# An antibody on the strand and loop face of a GIY-YIG protein

The binder covers a patch of β-strands on a bacterial GIY-YIG domain-containing protein, together with the neighbouring loops and flanking helices. The patch mixes hydrophobic side chains, charged groups and exposed backbone.

Target sequence: MEYFYVYILQCADGSFYTGHTDNLEMRIAQHSEGKIDGYTSQRLPIKCVFSERFSTRDEAFAAERKIKGWCRRKKMLLINGKIESLSARILRQAQDER

Starting antibody Fv, heavy chain (HC) and light chain (LC): VH: EVQLVESGGGVVQPGGSLRLSCVASGFTFSSYYMNWVRQAPGKGLEWVAFVTKKGSHKYYAESVRGRFTISRDDSKNTVFLQMDSLRPEDTAIYYCAKTGMYISGGLMSYYLDHWGQGTLVTVSS VL: QSALTQPASVSGSPGQSITISCTGTSSDFVIYNSISWYRQHPGEAPKAIIFDNSKRPSGISNRFSGSKFGNTASLTISGLQAEDEADYYCAADDPSTGQLFGGGTKVTVL

Backbone model:
Amino acid sequence: MEYFYVYILQCADGSFYTGHTDNLEMRIAQHSEGKIDGYTSQRLPIKCVFSERFSTRDEAFAAERKIKGWCRRKKMLLINGKIESLSARILRQAQDER
Amino acid sequence: EVQLVESGGGVVQPGGSLRLSCVASGFTFSSYYMNWVRQAPGKGLEWVAFVTKKGSHKYYAESVRGRFTISRDDSKNTVFLQMDSLRPEDTAIYYCAKTGMYISGGLMSYYLDHWGQGTLVTVSS
Amino acid sequence: QSALTQPASVSGSPGQSITISCTGTSSDFVIYNSISWYRQHPGEAPKAIIFDNSKRPSGISNRFSGSKFGNTASLTISGLQAEDEADYYCAADDPSTGQLFGGGTKVTVL
Repeated sequence: MEYFYVYILQCADGSFYTGHTDNLEMRIAQHSEGKIDGYTSQRLPIKCVFSERFSTRDEAFAAERKIKGWCRRKKMLLINGKIESLSARILRQAQDER
Repeated sequence: EVQLVESGGGVVQPGGSLRLSCVASGFTFSSYYMNWVRQAPGKGLEWVAFVTKKGSHKYYAESVRGRFTISRDDSKNTVFLQMDSLRPEDTAIYYCAKTGMYISGGLMSYYLDHWGQGTLVTVSS
Repeated sequence: QSALTQPASVSGSPGQSITISCTGTSSDFVIYNSISWYRQHPGEAPKAIIFDNSKRPSGISNRFSGSKFGNTASLTISGLQAEDEADYYCAADDPSTGQLFGGGTKVTVL
């Protein structure tokens, strides 16, 4: 079974980067090596401080979009485990919608 | 068998300069961040500077920013610390240290997994 | 001041267990960072004994254990032996500063 992941990287300037992938360990290594041009390659080193696994790419992508819209305080609560898992929130949210 | 060997320490007057070197062996040097950490006599450890792979990013403790410059030469497996405008409070043993990276469950942490034996810098009139 | 606070000294008798605390001076610092621990015998370089809060490098005795609870990390030495007499430092892995060290704890074996 193939799994998909959302992840949060803490950058050297204290900012956060959110992404999704089907190979978490490889993607983190690519970021750490500066092989992904853009935000993180300009803010090395990075540290992955959060990840969550999903059964589908669409769920991981939806989680990424939600996290990108969050303020720093809410991202920190997620990282610290003060918010329930994203997969549980997505499932409950789908059941509540028409 | 990772080995880190510092050199270039000595006695210098305030306002003087020294250049420290650290020659590395036993690992792929270009794949790791490198650090300088110092310890004043009878005092604790103080991180001084580190340099990322290929020298792309350099970071310094506030106490040395503008006076010290870290650099690396990957062809010689060597990291350097250029110390200018030295002050008596810079008197310390200077250690070279290698950053280890640990990944588990997608989460990362860094630590200083190997250390050299240090080189003494004395800044005194 | 240091971002991490350690007791200046801890002592114990041979065979006892002792614990060294490492607390963030800001309320969430240890919570958001990984803690490593370093042992330094007199006249020697520091040596990593714990990384990622609780992991031991190869060759480090299982008498050394690390844990984290809230904003405090702890190093526990069980079965205290004379060679455990040393200085011990905790450190946090903030990406912008390499390692932020605590002030160190001198362990004395009575």

Every structure and outcome here is a model's prediction of the interface, with no laboratory measurement behind it. Numbering runs sequentially along each chain. Antibody residues carry HC or LC, and unprefixed residues belong to the target.

At the start, CDR-H3 lies along the strand from K47 to S51. CDR-H2 and HC Y33 meet the loop around L44 and P45, while the LC reaches Q10, K47, M76 and N80. Each mutant carries two swaps and is compared with the parent sequence, meaning the best design so far.

## The central strand and its neighbours

With HC M108W and LC S96I, the mutant scores far below the parent sequence. In the parent, HC M108 nestles against I28, I46, K47 and C48 and pairs its backbone with C48, whereas LC S96 only grazes A12. The model cannot place the mutant reliably. A rigid indole may not fit where flexible methionine does, though the LC swap could also contribute.

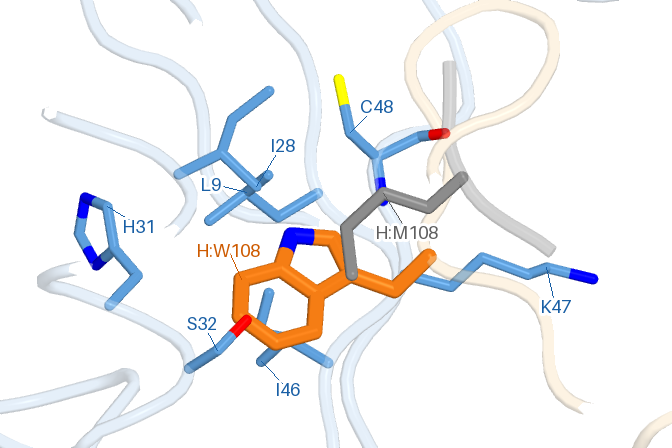
HC M108W near I28, I46, K47 and C48, overlaid on the parent's pose, with the old side chain gray, the new one orange and target residues blue. Throughout, dashed lines are the polar contacts of just the one model drawn; the discussion ignores those that don't recur across predictions.

Predicted affinity falls steeply with HC Y33E and HC L107I. The original tyrosine rests on P45, and the leucine on V49 and F50. With no dependable pose, we can only infer a cause: glutamate offers a charge where proline suits a ring, and isoleucine branches closer to the backbone than leucine.

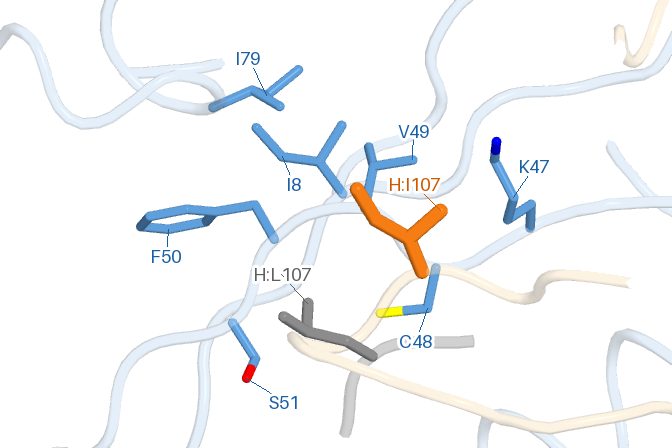
HC L107I near V49 and F50, overlaid on the parent's pose.

The pair LC N33D and LC D93E ranks far worse. In the parent, LC D93 forms a salt bridge with K47, and LC N33 sits at the edge of contact with that lysine. The mutant's placement is uncertain. Added negative charge might seem to suit lysine, but a longer acid may misalign the bridge, and adjacent carboxylates can repel each other.

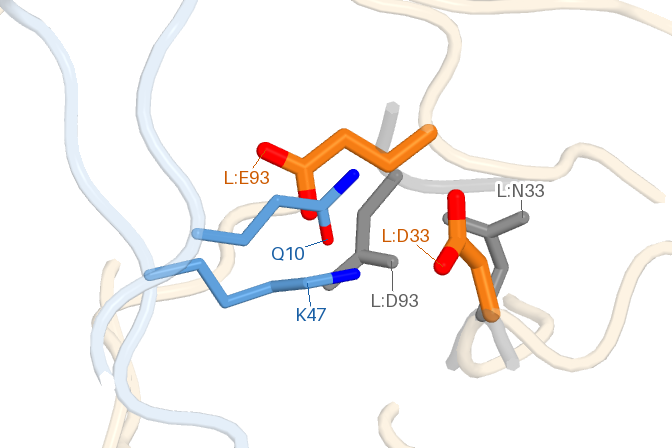
LC D93E and LC N33D near Q10 and K47, overlaid on the parent's pose.

## The flanking helices and the CDR-H3 and CDR-L3 contacts

Combining HC G106Y with LC I31Y gives a mutant that scores below the parent sequence. HC Y106 lies against L24, which glycine only brushed. LC Y31 keeps isoleucine's contact with N80, adds a hydrogen bond to its backbone and reaches K82. These gains do not explain the decline, although losing glycine's backbone freedom could strain CDR-H3.

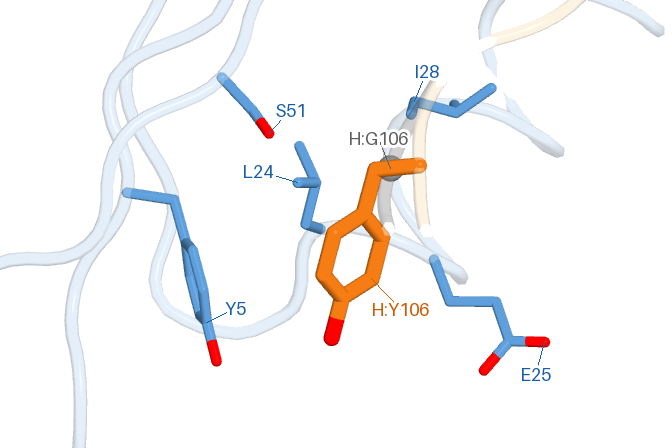
HC G106Y beside L24, E25 and I28.

HC Y110W with LC P95R also ranks worse. HC Y110 hydrogen-bonds to the I46 backbone and leans on K47, but tryptophan, lacking the hydroxyl, hardly reaches either. LC R95 loses proline's close fit against Q10. New contacts from HC T52 to P45 and HC L107 to C48 apparently do not compensate.

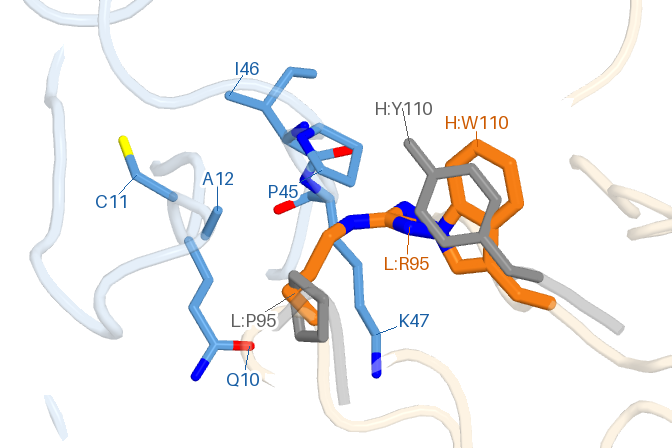
LC P95R and HC Y110W near Q10, I46 and K47.

## The LC loops and the target's loop face

Predicted affinity rises with LC F29T and LC D94V. Neither position holds a steady target contact before or after. Elsewhere, HC L107 gains C48, LC Y32 gains I79 and LC P95 gains G14, while HC Y59 slips off P45. The effect is probably indirect, perhaps through the shape of the LC loops, and cannot be assigned to either swap alone. Both enter the parent sequence.

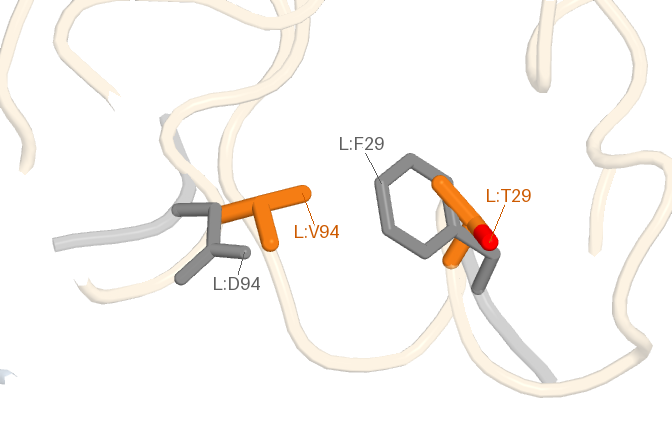
LC D94V and LC F29T, with no target residue close enough to draw.

The mutant carrying HC K53H and LC P95S scores below this new parent. HC K53, salt-bridged to E33 at the start, now only skims it, and histidine makes closer contact. Serine, however, gives up LC P95's packing against Q10, A12 and G14. HC T52 gains P45 while HC L107 loses C48. Proline's ring may both supply surface and hold CDR-L3 in shape.

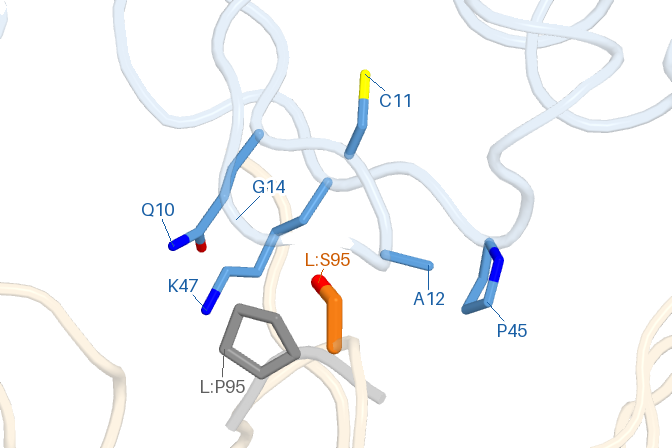
LC P95S near Q10, A12 and G14.

HC Y59A together with HC L107I ranks far worse. Alanine loses the tyrosine's contact with A12 and its hydrogen bond to the L44 backbone. Isoleucine keeps F50 but releases C48 and V49. HC H57 shifts from Q42 to the L44 backbone and P45, and HC Y33 leaves P45. Loop and strand contacts both suffer, so either swap could be responsible.

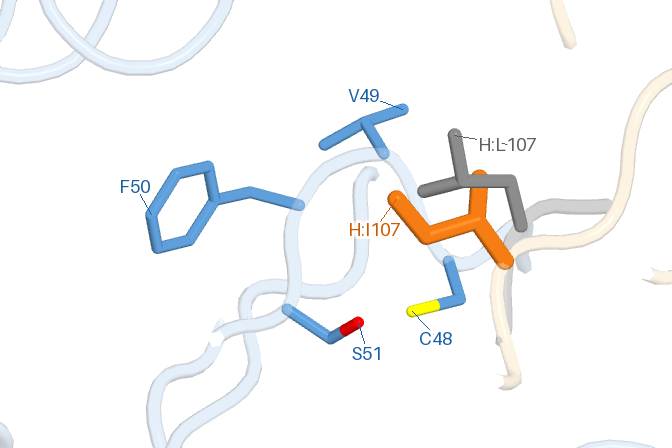
HC L107I beside C48, V49 and F50.

## CDR-L1 at the helix, CDR-H2 at the loop

Under LC Y32Q and LC S34Y, predicted affinity drops sharply. LC Y32 spans M76, I79 and N80, while glutamine retains only M76. Position LC 34 goes from no stable contact to a glancing one with K47. HC Y59 regains P45, but LC P95 loses G14 and LC S96 loses a backbone hydrogen bond with A12. The new ring seems a poor substitute for the one that covered the helix.

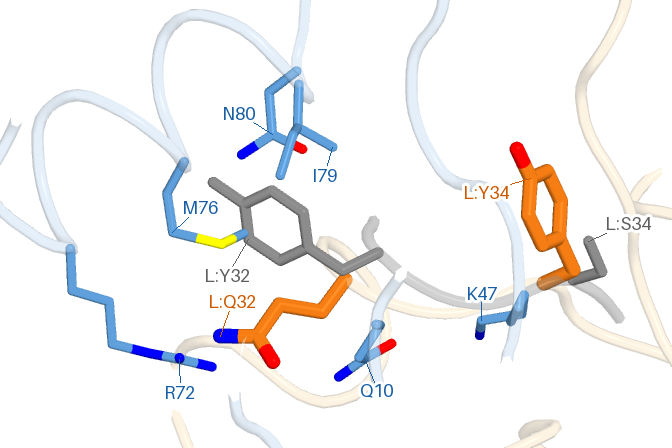
LC Y32Q and LC S34Y near K47, M76, I79 and N80.

A mutant with HC H57R and LC Y32R scores far below the parent sequence. It gives up a histidine that touches Q42 and L44 and hydrogen-bonds to the Q42 backbone, along with the tyrosine on the helix. No reliable pose emerges. Like glutamine, arginine may cover M76 and I79 poorly, and it also brings positive charge near R72.

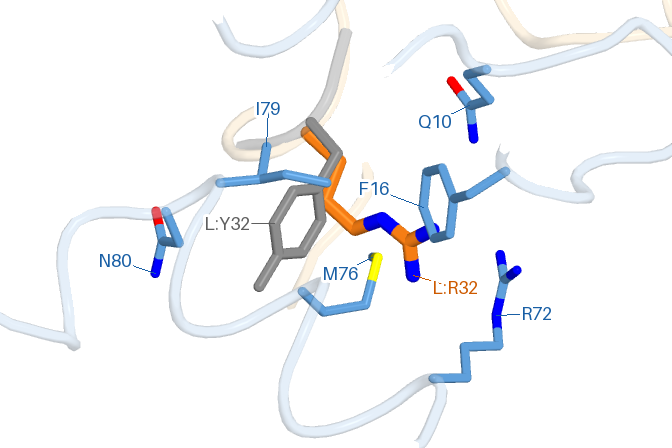
LC Y32R near R72, M76, I79 and N80, overlaid on the parent's pose.

With HC T52I and LC S26I, the mutant ranks better. Threonine at HC 52 scarcely meets L44 and P45, whereas isoleucine packs against both, plausibly because nonpolar bulk in place of a hydroxyl suits this hydrophobic pair. LC 26 has no lasting contact in either form, yet the backbones of LC D28 and LC T29 gain hydrogen bonds to R72 and Q10, respectively. HC Y59 returns to P45, while HC H57 lets go of Q42 and LC I31 leaves N80. Both swaps are carried forward, with their separate contributions unknown.

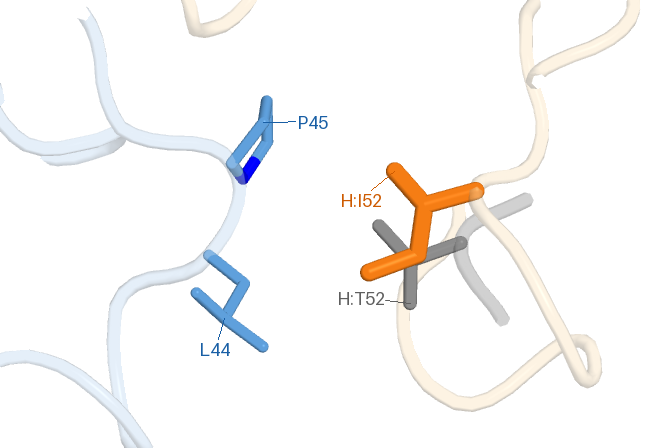
HC T52I beside L44 and P45.

## CDR-H3 along the strand

HC M101I and HC L107Y lower the predicted affinity. Neither residue at HC 101 engages the target steadily. HC Y107 keeps V49 and F50 and hydrogen-bonds to the S51 backbone, and the HC G105 backbone gains a bond to E25. But HC 107 no longer packs against C48, and HC M108 loses its backbone pairing there. That pairing may be worth more than the added polar contacts.

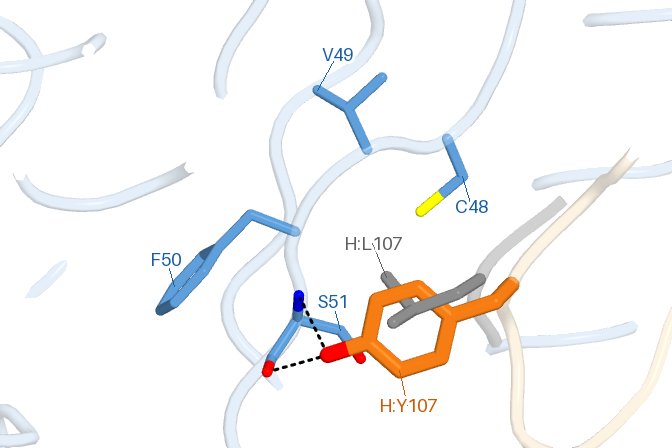
HC L107Y beside C48, V49, F50 and S51.

HC Y110R plus LC P95A scores far below the parent sequence. Arginine preserves the hydrogen bond to the I46 backbone but loses the packing on K47, whose positive charge may repel it. Alanine makes only faint contact with Q10 and C11, where proline sits snugly, and LC T29 loses its bond to Q10. Keeping the bond to I46 is evidently not enough for this pair.

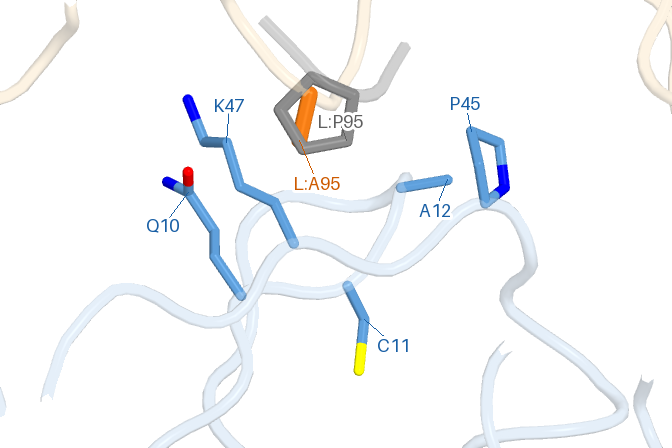
LC P95A near Q10, C11 and K47.

## The S41 to P45 loop and the LC contact patch

The mutant with HC H57Y and LC T29V ranks worse. Histidine by now only brushes the loop, while tyrosine packs against Q42 and L44 and hydrogen-bonds to the S41 backbone. On the LC side, the bonds from positions 29 and 28 to Q10 and R72 disappear. LC I31 moves off F16 and V49 toward N80, LC Y32 gains M76, and LC S96 bonds to the A12 backbone. The rearrangement of CDR-L1 may outweigh the gains.

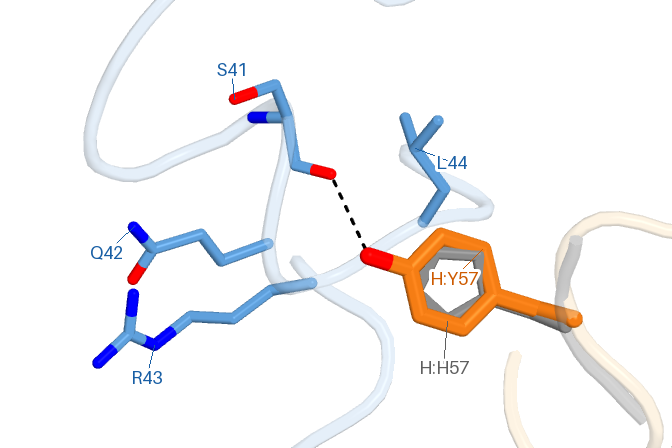
HC H57Y beside S41, Q42 and L44.

Predicted affinity falls with HC I52S and HC L107I. Serine abandons L44 and P45, and HC Y59 also loses P45. HC I107 holds V49 and F50 but misses C48. The result fits a need for nonpolar bulk at HC 52, although the second swap prevents a clean test.

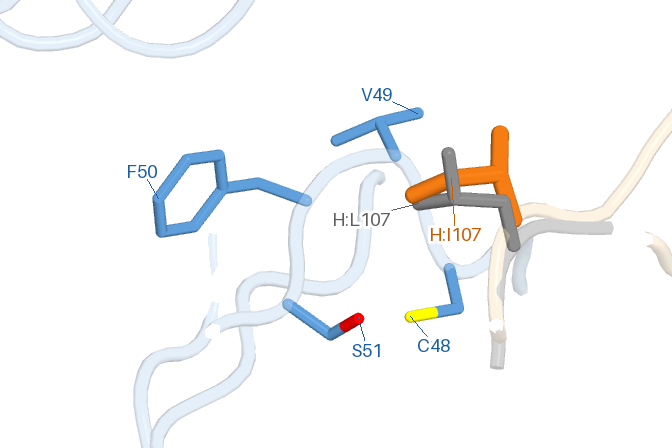
HC L107I beside C48, V49 and F50.

Introducing HC H57F and HC G106R leaves the mutant scoring far below its parent. Both original residues touch the target only lightly, histidine near S41, Q42 and L44, and glycine near L24, I28 and C48. No trustworthy pose is available to explain the loss. As with tyrosine earlier, a large side chain at HC 106 may disturb the shape of CDR-H3.

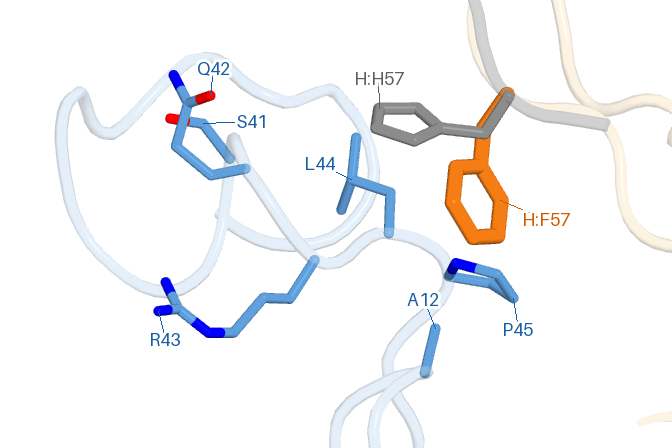
HC H57F near S41, Q42 and L44, overlaid on the parent's pose.

LC I31Y paired with LC D93P ranks far worse. In this parent, LC I31 fits against F16, V49, M76 and I79, and LC D93 holds the salt bridge with K47. The model finds no convincing arrangement for the mutant. Proline cannot supply the charge and restricts the backbone, while tyrosine may suit the hydrophobic patch less well than isoleucine.

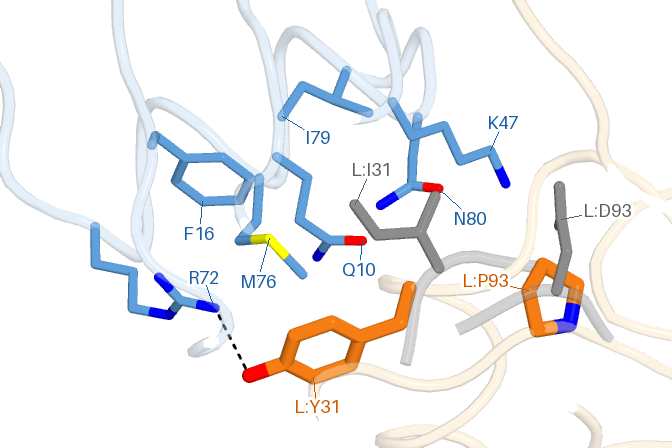
LC I31Y and LC D93P near F16, K47, M76 and I79.

With HC Y33H and HC H57Y, predicted affinity falls a long way. The smaller, more polar ring at HC 33 nearly loses P45. HC Y57 again bonds to the S41 backbone and packs against L44, where histidine makes only slight contact, and LC S96 gains a backbone bond with A12. As with glutamate at HC 33, poorer cover of P45 is a plausible cause, though HC H57Y is also in another lower-ranking mutant.

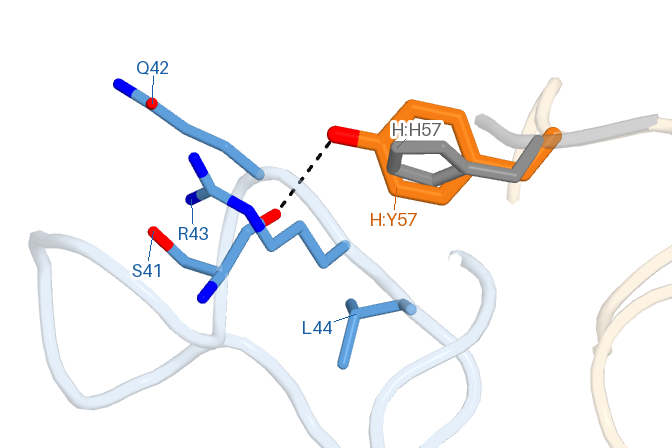
HC H57Y beside S41, Q42 and L44.

## The whole interface

The best design carries HC T52I, LC S26I, LC F29T and LC D94V. It ranks far better than the starting antibody, and its predicted interface has moderate confidence.

Final sequence: VH: EVQLVESGGGVVQPGGSLRLSCVASGFTFSSYYMNWVRQAPGKGLEWVAFVIKKGSHKYYAESVRGRFTISRDDSKNTVFLQMDSLRPEDTAIYYCAKTGMYISGGLMSYYLDHWGQGTLVTVSS VL: QSALTQPASVSGSPGQSITISCTGTISDTVIYNSISWYRQHPGEAPKAIIFDNSKRPSGISNRFSGSKFGNTASLTISGLQAEDEADYYCAADVPSTGQLFGGGTKVTVL

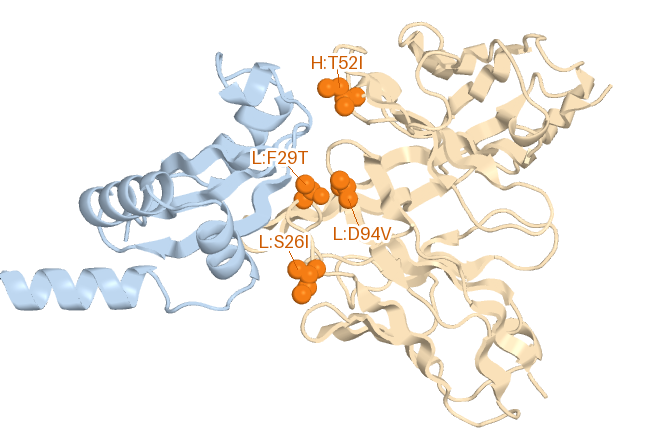
The final complex, with the target pale blue, the binder pale orange and side chains that differ from the start shown as orange spheres.

Because all swaps come in pairs, preferences at single positions remain inferences. On the central strand, the predictions favor leucine at HC 107 across C48, V49 and F50, and flexible methionine at HC 108 with its backbone paired to C48. Around K47, they favor a short acid at LC 93 and tyrosine at HC 110, which also bonds to the I46 backbone.

At L44 and P45, the favored surface is aromatic and aliphatic: HC Y33, HC F50, HC I52 and HC Y59. HC K53 adds a salt bridge to E33 in the final model. On the LC side, LC P95 fits Q10 and C11, LC I31 covers F16, V49, M76 and I79, and the CDR-L1 backbone bonds to Q10 and R72.

The predictions argue against large side chains at HC 106, bulkier rings at HC 107 and HC 108, extra positive charge beside K47, and replacing HC H57, LC Y32 or LC P95 in the ways tried. They favor close hydrophobic cover of the loop and an undisturbed grip on the strand over extra contacts at the rim.